Side-chain recognition between a nanobody and a DUF2750 protein

The target was a DUF2750 domain-containing protein from Paenibacillaceae, and the binder was a nanobody of 116 residues. All structures and binding changes described here were computed, not observed in an experiment.

Target sequence: MNKKEFEAVIKLPANVRYEYFIKKVADYEEVWGLYDNGWAVTSDPNGDLLLPFWPKKEFAEACAIEEWKNYNAESIDLSGFIEEFLPQLKKDGIKPSIFFNNDDSAVLEVNTLIEDIETEFEKY

Starting design: QLQLVESGGGLVQAGGSLRLSCTASGSADYMGWFRQGPGKEREFVAVINTATGSTYYVDSVKGRFTISRDNAKNTLYLQMNSLKSEDTAVYYCAAINLDDPEVVYWGKGTRVTVSS

Structure prediction before any mutation:
């Protein structure tokens, strides 16, 4: 990914970064997380658990700082993400946090995320 | 080739108003404004979804700035009211096509200087 695209995308509002995520994940058929003997998890002010996902490796790597500095970006194939990973998150009461940029992210329900990805994928 | 032509920048006193315009030669998923203050990185200001008309603003300009679009002229506006010295920047029109390799297309910018 070129530096110009990276710098422009990380500065977009969370809702626009969410749309970028949906388009790129449907196109490249992979999702990125941060991993170090388990996937990175955080919590919101209400105590709800959040698991962050990124559309490309470089975006995940830019967030491997502070408490996540020893984490590595690891990919999840799209079919495994939709069919296994996300259903398990729903069972565990963990919400997906989409495209965190060290400021904010789009947090949503698992079913909504699956529906949005599947709708984008059907355009092909 | 998407072309973006900005106008409307200038020198204005704090508390004043200014209206920026940007004419686009083509369509985009979003159109918006970014700005770069002295010694700072370029930051997001406002964006409008061209399909739905939904608008989004950085917190520091909410209630003071209004983004709008004239569909007939394919022209994007930024109405800036109650201007503050921290609004001093070069303002860039942006067209955002999420499927394109470039993603964001930039105008050349228009300078806004807010004096106290």
């Amino acid at each position: 990914m070129n530096k110009k695209e990276f710098e422009a995308v990380i500065k977009l509002p969370a809702n626009v970064r969410y749309e970028y995520f949906i388009k790129k994940v449907a196109d490249y058929e992979e999702v990125w997380g941060l991993y170090d003997n388990g996937w990175a998890v955080t919590s919101d002010p209400n105590g709800d658990l959040l698991l962050p996902f990124w559309p490309k490796k470089e975006f995940a790597e830019a967030c491997a700082i502070e408490e996540w500095k020893n984490y590595n970006a690891e990919s999840i194939d799209l079919s495994g993400f939709i069919e296994e990973f996300l259903p398990q998150l729903k069972k565990d009461g963990i919400k997906p946090s989409i495209f965190f940029n060290n400021d904010d992210s789009a947090v949503l329900e698992v079913n909504t995320l699956i529906e949005d990805i599947e709708t984008e994928f059907e355009k092909y | 080739q998407l072309q973006l032509v900005e106008s409307g920048g200038g020198l204005v006193q704090a508390g004043g108003s200014l209206r920026l315009s940007c004419t686009a030669s083509g369509s985009a998923d979003y159109m918006g404004w970014f700005r770069q203050g002295p010694g700072k990185e370029r930051e997001f200001v406002a964006v409008i979804n061209t399909a739905t008309g939904s608008t989004y603003y950085v917190d520091s300009v909410k209630g003071r700035f209004t983004i709008s679009r004239d569909n007939a002229k394919n022209t994007l506006y930024l109405q800036m009211n109650s201007l503050k010295s921290e609004d001093t920047a070069v303002y860039y029109c942006a067209a955002i096509n999420l499927d394109d390799p470039e993603v964001v297309y930039w105008g050349k910018g228009t300078r806004v200087t807010v004096s106290s």

Residues are numbered sequentially along each chain, not by an antibody scheme. The starting design lay against a largely helical surface near the target's N-terminus. Binder L98 rested against target E19, Y20 and K23 and made a backbone hydrogen bond to K24, while binder Y30 covered target V16 and hydrogen-bonded to E19. Binder F44, Y56 and I96 met target P13, N15 and L12, respectively. Binder V103 touched target E5 and V9, and binder V104 touched A8. Salt bridges joined binder D99 and E102 to target K23 and K4, respectively, although D99 also lay near the like charge of target E120.

Each variant was made from, and compared with, the best design so far, called the reference. Initially this was the starting design.

1. Variant L98→K was predicted to bind far more loosely than the reference. Leucine had lain against target E19, Y20 and K23, whereas the lysine variant could not be placed reliably. A positive charge probably suited neither that close packing nor the neighborhood of target K23 and K24.

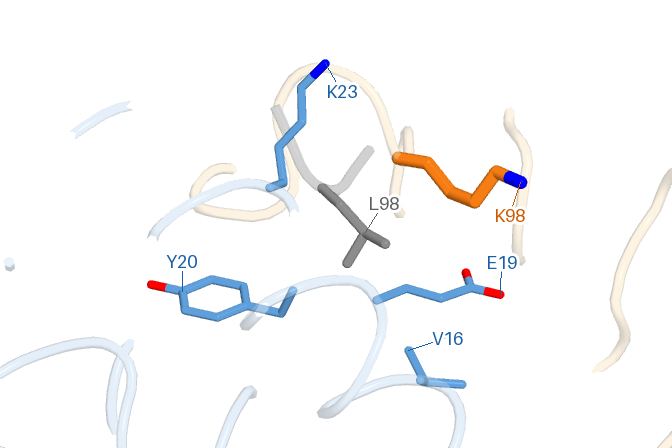
L98→K beside target V16, E19, Y20 and K23, with the old side chain gray, the new one orange and target residues blue. The close-ups each come from a single predicted structure, whose polar contacts are dashed; some don't hold up in repeat predictions, and the text doesn't count them.

2. In terms of predicted binding, Y30→F + D99→Y was a step backward. Phenylalanine touched target V16 and E19 but lacked the hydroxyl that had bonded to E19. Binder Y99 still leaned on target K23, exchanging the salt bridge for a hydrogen bond to target E120. Either lost polar contact could have been responsible.

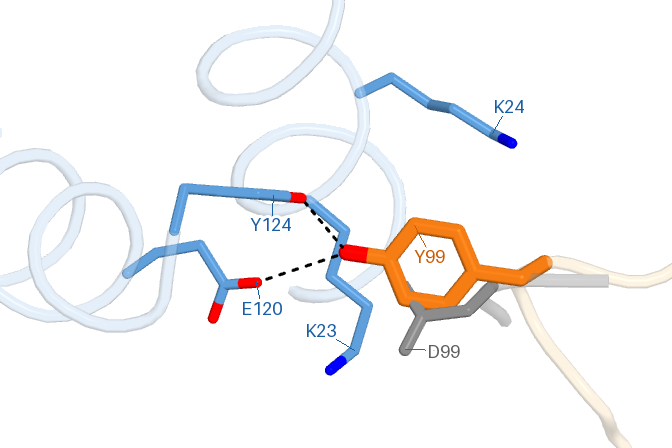
D99→Y with target K23, K24, E120 and Y124.

3. The pair Y30→R + L98→H was computed to be far looser than the reference. It replaced both residues that had met target E19, and no dependable bound arrangement emerged. The cost could not be divided between the substitutions from this variant alone.

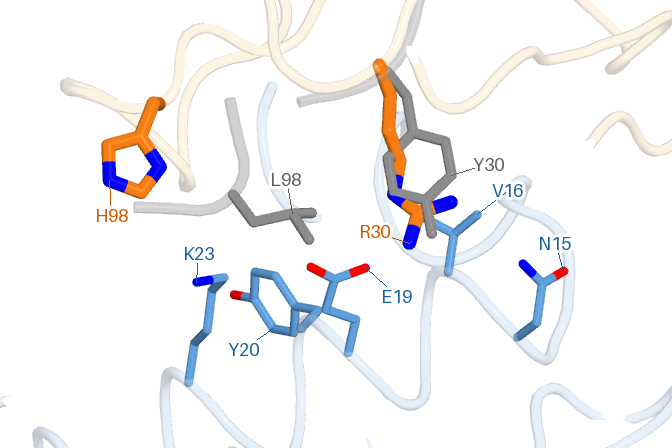
Y30→R + L98→H laid onto the reference pose, with target N15, V16, E19, Y20 and K23.

4. In this binder, L98→E + V103→K sharply reduced predicted binding. Charges replaced two aliphatic side chains, one formerly against target E19, Y20 and K23, the other against E5 and V9. The complex was too uncertain to interpret, but the cost of stripping water from charged groups was a plausible cause.

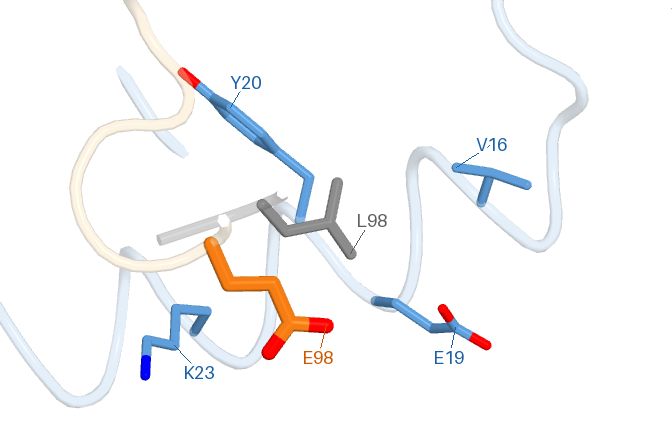
L98→E with target V16, E19, Y20 and K23.

5. Variant L98→R + V104→W was expected to bind much more weakly than the reference. With no credible pose, there was no telling whether tryptophan could use valine's place against target A8. The accompanying loss of leucine might have masked any effect at binder position 104.

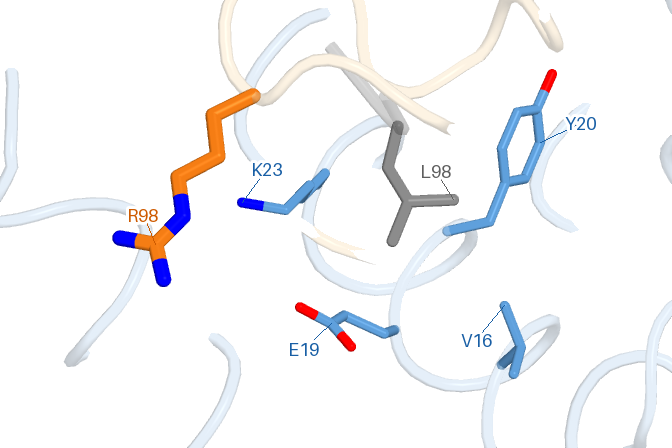
L98→R laid onto the reference pose, with target V16, E19, Y20 and K23.

6. Taken alone, L98→R was a large step backward in modelled binding. The binder again lacked a well-defined position, so arginine was enough to cause this without the tryptophan. Like lysine, it offered a possible partner for target E19, but apparently could not replace a compact, branched hydrocarbon against Y20 and K23.

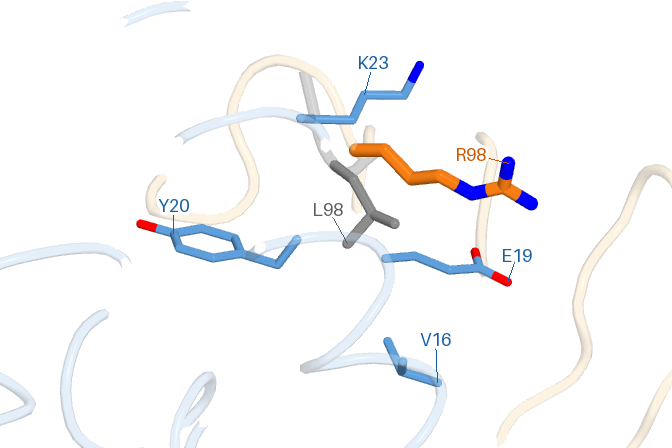
L98→R with target V16, E19, Y20 and K23.

7. The substitution Y30→R came out far looser than the reference in the prediction. Tyrosine had supplied both a ring against target V16 and a hydrogen bond to E19. Arginine might in principle have paired with that glutamate, yet no reliable complex resulted, suggesting that opposite charge was no substitute for the ring's fit.

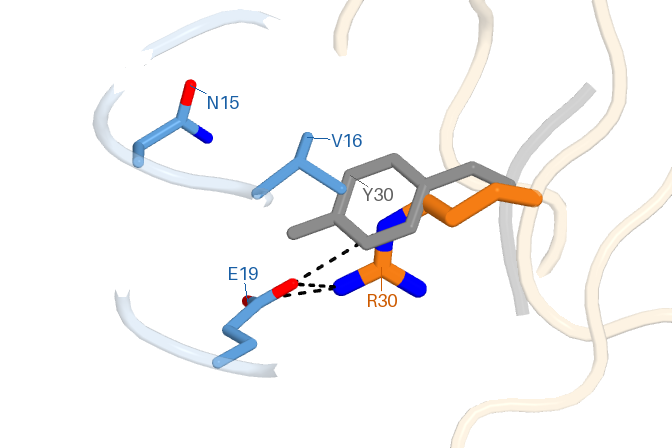
Y30→R with target N15, V16 and E19.

8. Together, Y30→W + L98→A greatly reduced computed binding, and the binder's placement became uncertain. Alanine was presumably too short to fill leucine's place against target E19, Y20 and K23, while tryptophan lacked the hydroxyl that had bonded to E19. Neither effect was isolated.

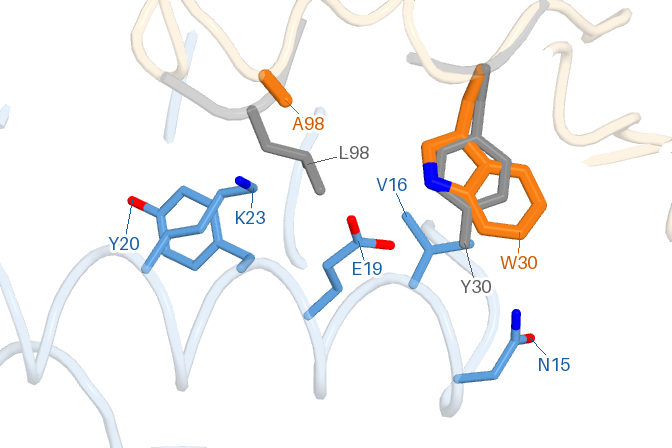
Y30→W + L98→A laid onto the reference pose, with target N15, V16, E19, Y20 and K23.

9. Variant D100→E + P101→E was predicted to bind more tightly and became the reference. Binder D100 had only grazed target K24, whereas E100 made a backbone hydrogen bond to it. Position 101 stayed in marginal contact with target E5. Binder V103 traded its packing against target E5 and V9 for a backbone hydrogen bond to E5. Removing proline may have let the loop settle differently, although neither substitution could be credited alone.

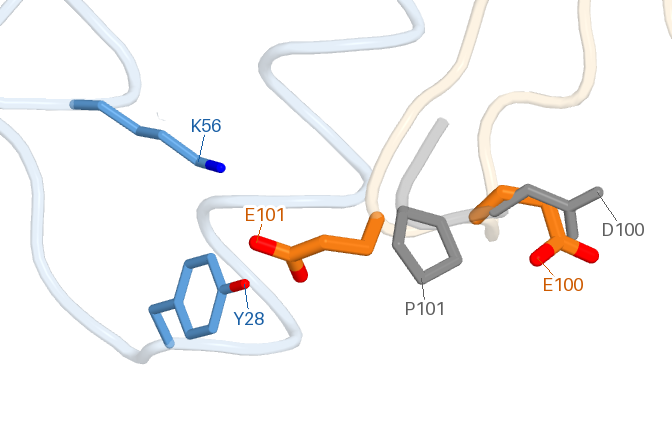
D100→E + P101→E with target Y28 and K56.

10. In terms of predicted binding, S54→K + Y56→W was an improvement, and both substitutions were carried forward. Binder position 54 made no lasting target contact before or after, and tryptophan lay against target N15 as tyrosine had. The larger ring may have covered more surface, but the contacts did not establish the cause.

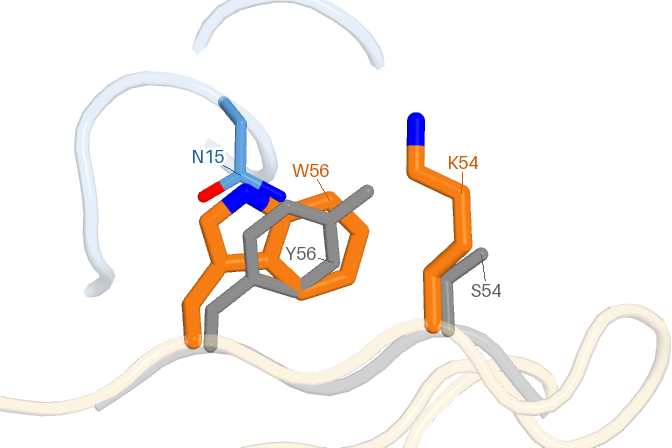
S54→K + Y56→W with target N15.

11. The pair Y30→E + V103→I was computed to be far looser than the reference. Glutamate gave up tyrosine's packing and hydrogen bond and brought a negative charge close to target E19. Isoleucine touched target Y20, as valine by then did, and lay against E5 without the backbone hydrogen bond. Binder L98 also lost its bond to target K24. Repulsion and lost bonds probably outweighed the gains, which included a salt bridge from binder E102 to target K4.

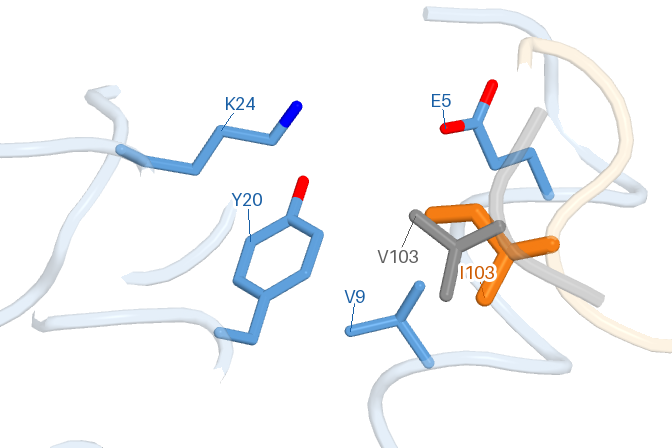
V103→I with target E5, V9, Y20 and K24.

12. In this binder, N97→R strengthened predicted binding and was retained. Neither asparagine nor arginine held a steady contact with the target. Elsewhere, binder F34 gained packing against target L12, and binder E102 against target E5, so the benefit may have arisen indirectly from a shift in how the binder sat.

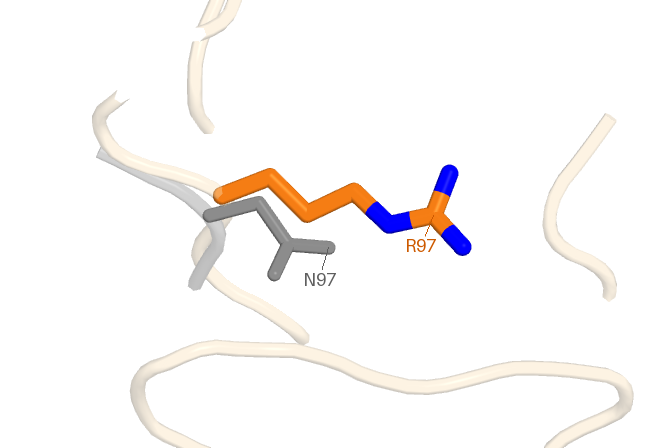
N97→R, with no target residue near enough to be drawn.

13. Variant D99→Q + E101→L was expected to bind much more weakly than the reference. Glutamine stayed against target K23 and removed the like-charge pairing with E120, but lost the salt bridge. Leucine, like glutamate before it, only brushed target E5, K24, Y28 and K56. Removing two negative charges near several target lysines may have been costly, though the contacts hardly explained so large a loss.

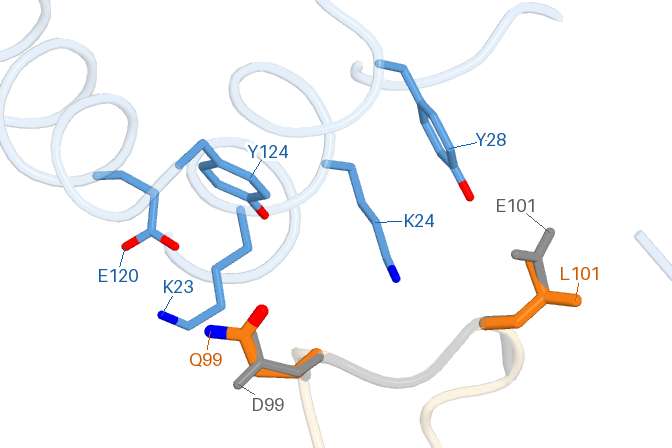
D99→Q + E101→L with target K23, K24, Y28, E120 and Y124.

14. For modelled binding, V47→A + L98→N was a large step backward, and no trustworthy pose remained. Binder V47 had only skimmed target P13 and V16. Polar asparagine in leucine's place against target E19, Y20 and K23 was therefore the likelier cause, although it was not tested separately.

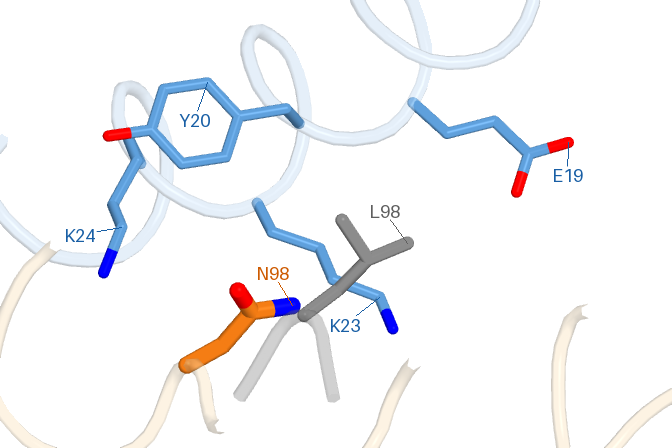
L98→N with target E19, Y20, K23 and K24.

15. The substitution V104→F came out far tighter in the prediction and entered the reference. Valine had packed only against target A8. Phenylalanine spanned E5, A8, V9 and L12 while preserving the backbone hydrogen bond to E5, apparently covering a largely nonpolar patch that valine was too small to fill. Binder F34 also reached target A8, and binder R42 gained a backbone hydrogen bond to target K11. The improvement came despite R42 approaching the like charge of target K4 and binder D99 losing its salt bridge.

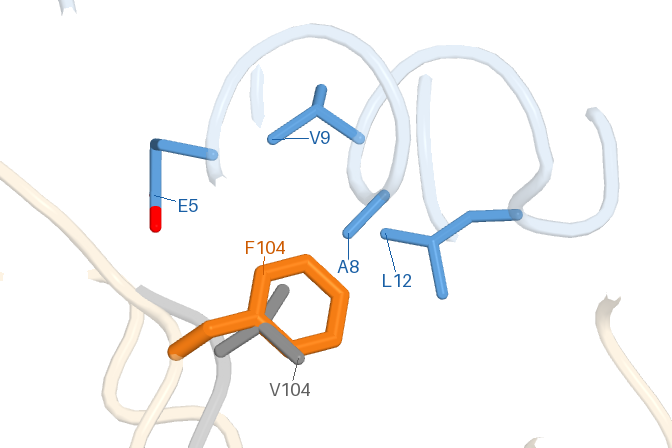
V104→F with target E5, A8, V9 and L12.

16. Together, W56→Q + I96→W greatly reduced computed binding. Glutamine kept a contact with target P13 and replaced packing against N15 with a hydrogen bond, while binder W96 met target L12 as isoleucine had. Binder F44 and V47 lost contact with target K11 and P13, respectively. Extra bulk at 96, loss of the ring at 56, or both may have unsettled this side of the interface.

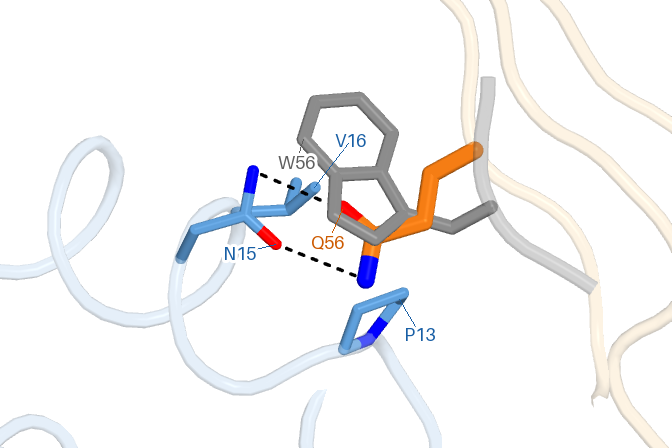
W56→Q with target P13, N15 and V16.

17. Variant L98→H was predicted to bind far more loosely than the reference. Even with the accumulated improvements, the binder could not be positioned with confidence. A flat, polar imidazole seemed unable to reproduce leucine's fit against target E19, Y20 and K23.

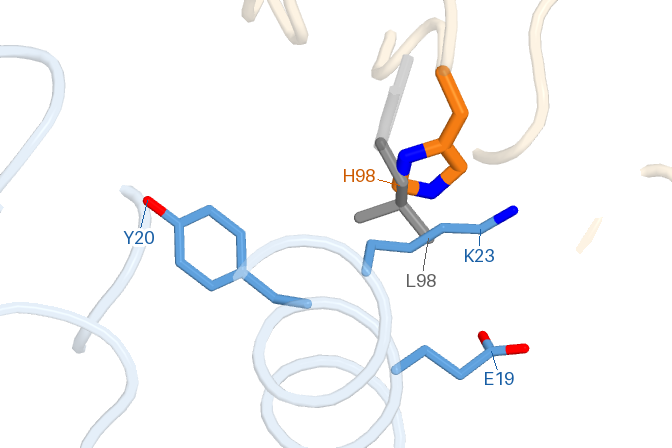
L98→H laid onto the reference pose, with target E19, Y20 and K23.

18. In terms of predicted binding, W56→Y + E102→D was neither a clear gain nor a clear loss, and the reference stood. Tyrosine kept the contacts with target P13 and N15 and added V16. The shorter aspartate remained against target E5 but lost glutamate's hydrogen bond to N2. Binder V47 and L98 lost packing against target P13 and E19, respectively. These changes may have been minor or may have cancelled.

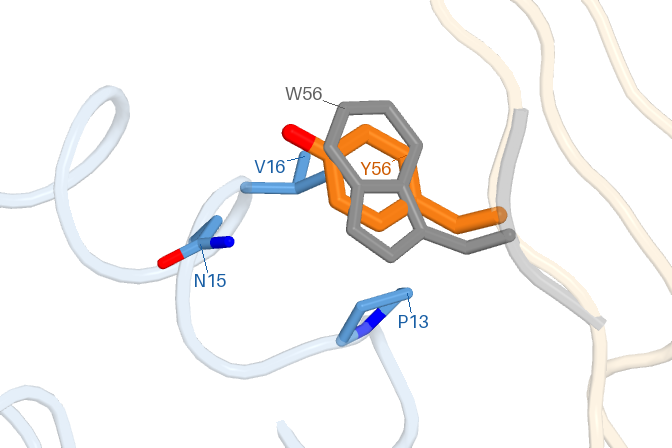
W56→Y with target P13, N15 and V16.

19. The substitution Y30→T was computed to be looser than the reference. Tyrosine had covered target V16 and E19 and hydrogen-bonded to the latter, whereas threonine scarcely reached E19. Binder F34 and F44 also parted from target A8 and K11, respectively. A hydroxyl on so short a side chain apparently could not do the same work.

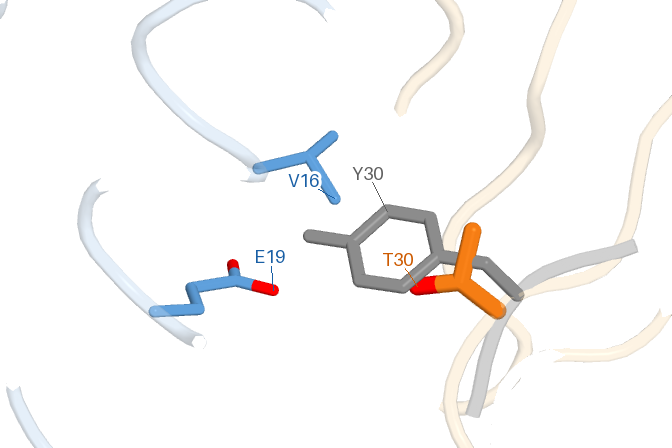
Y30→T with target V16 and E19.

The best design overall was variant 15, which carried S54→K + Y56→W + N97→R + D100→E + P101→E + V104→F. It was predicted to bind far more tightly than the starting design, through a confidently modelled interface.

Final design: QLQLVESGGGLVQAGGSLRLSCTASGSADYMGWFRQGPGKEREFVAVINTATGKTWYVDSVKGRFTISRDNAKNTLYLQMNSLKSEDTAVYYCAAIRLDEEEVFYWGKGTRVTVSS

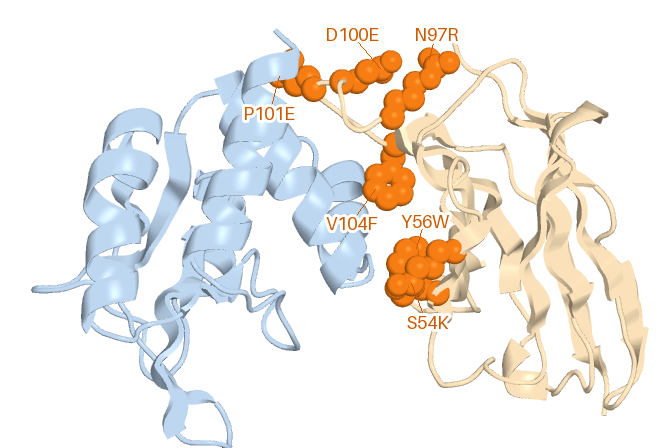
The final complex, with the target pale blue, the binder pale orange and side chains that differ from the start as orange spheres.

Against this target, the predictions favored well-fitted nonpolar packing supported by hydrogen bonds, most clearly at three binder positions. Position 98 called for leucine against target E19, Y20 and K23, where the ring and the hydrocarbon stems of the charged residues plausibly formed a nonpolar seat. Position 30 called for tyrosine, which both covered target V16 and bonded to E19. Position 104 gained greatly from phenylalanine across target E5, A8, V9 and L12.

On less direct evidence, the predictions also favored an aromatic residue at binder position 56 against target P13 and N15, isoleucine at 96, and an acidic stretch from 99 to 102 within a loop making backbone hydrogen bonds to target K24 and E5. Arginine at 97 helped without a steady contact of its own. The changes to avoid were charged or polar residues at 98 and charged or short ones at 30. Added bulk at 96 and removal of the loop's negative charges also appeared unfavorable, although these were seen only in paired substitutions.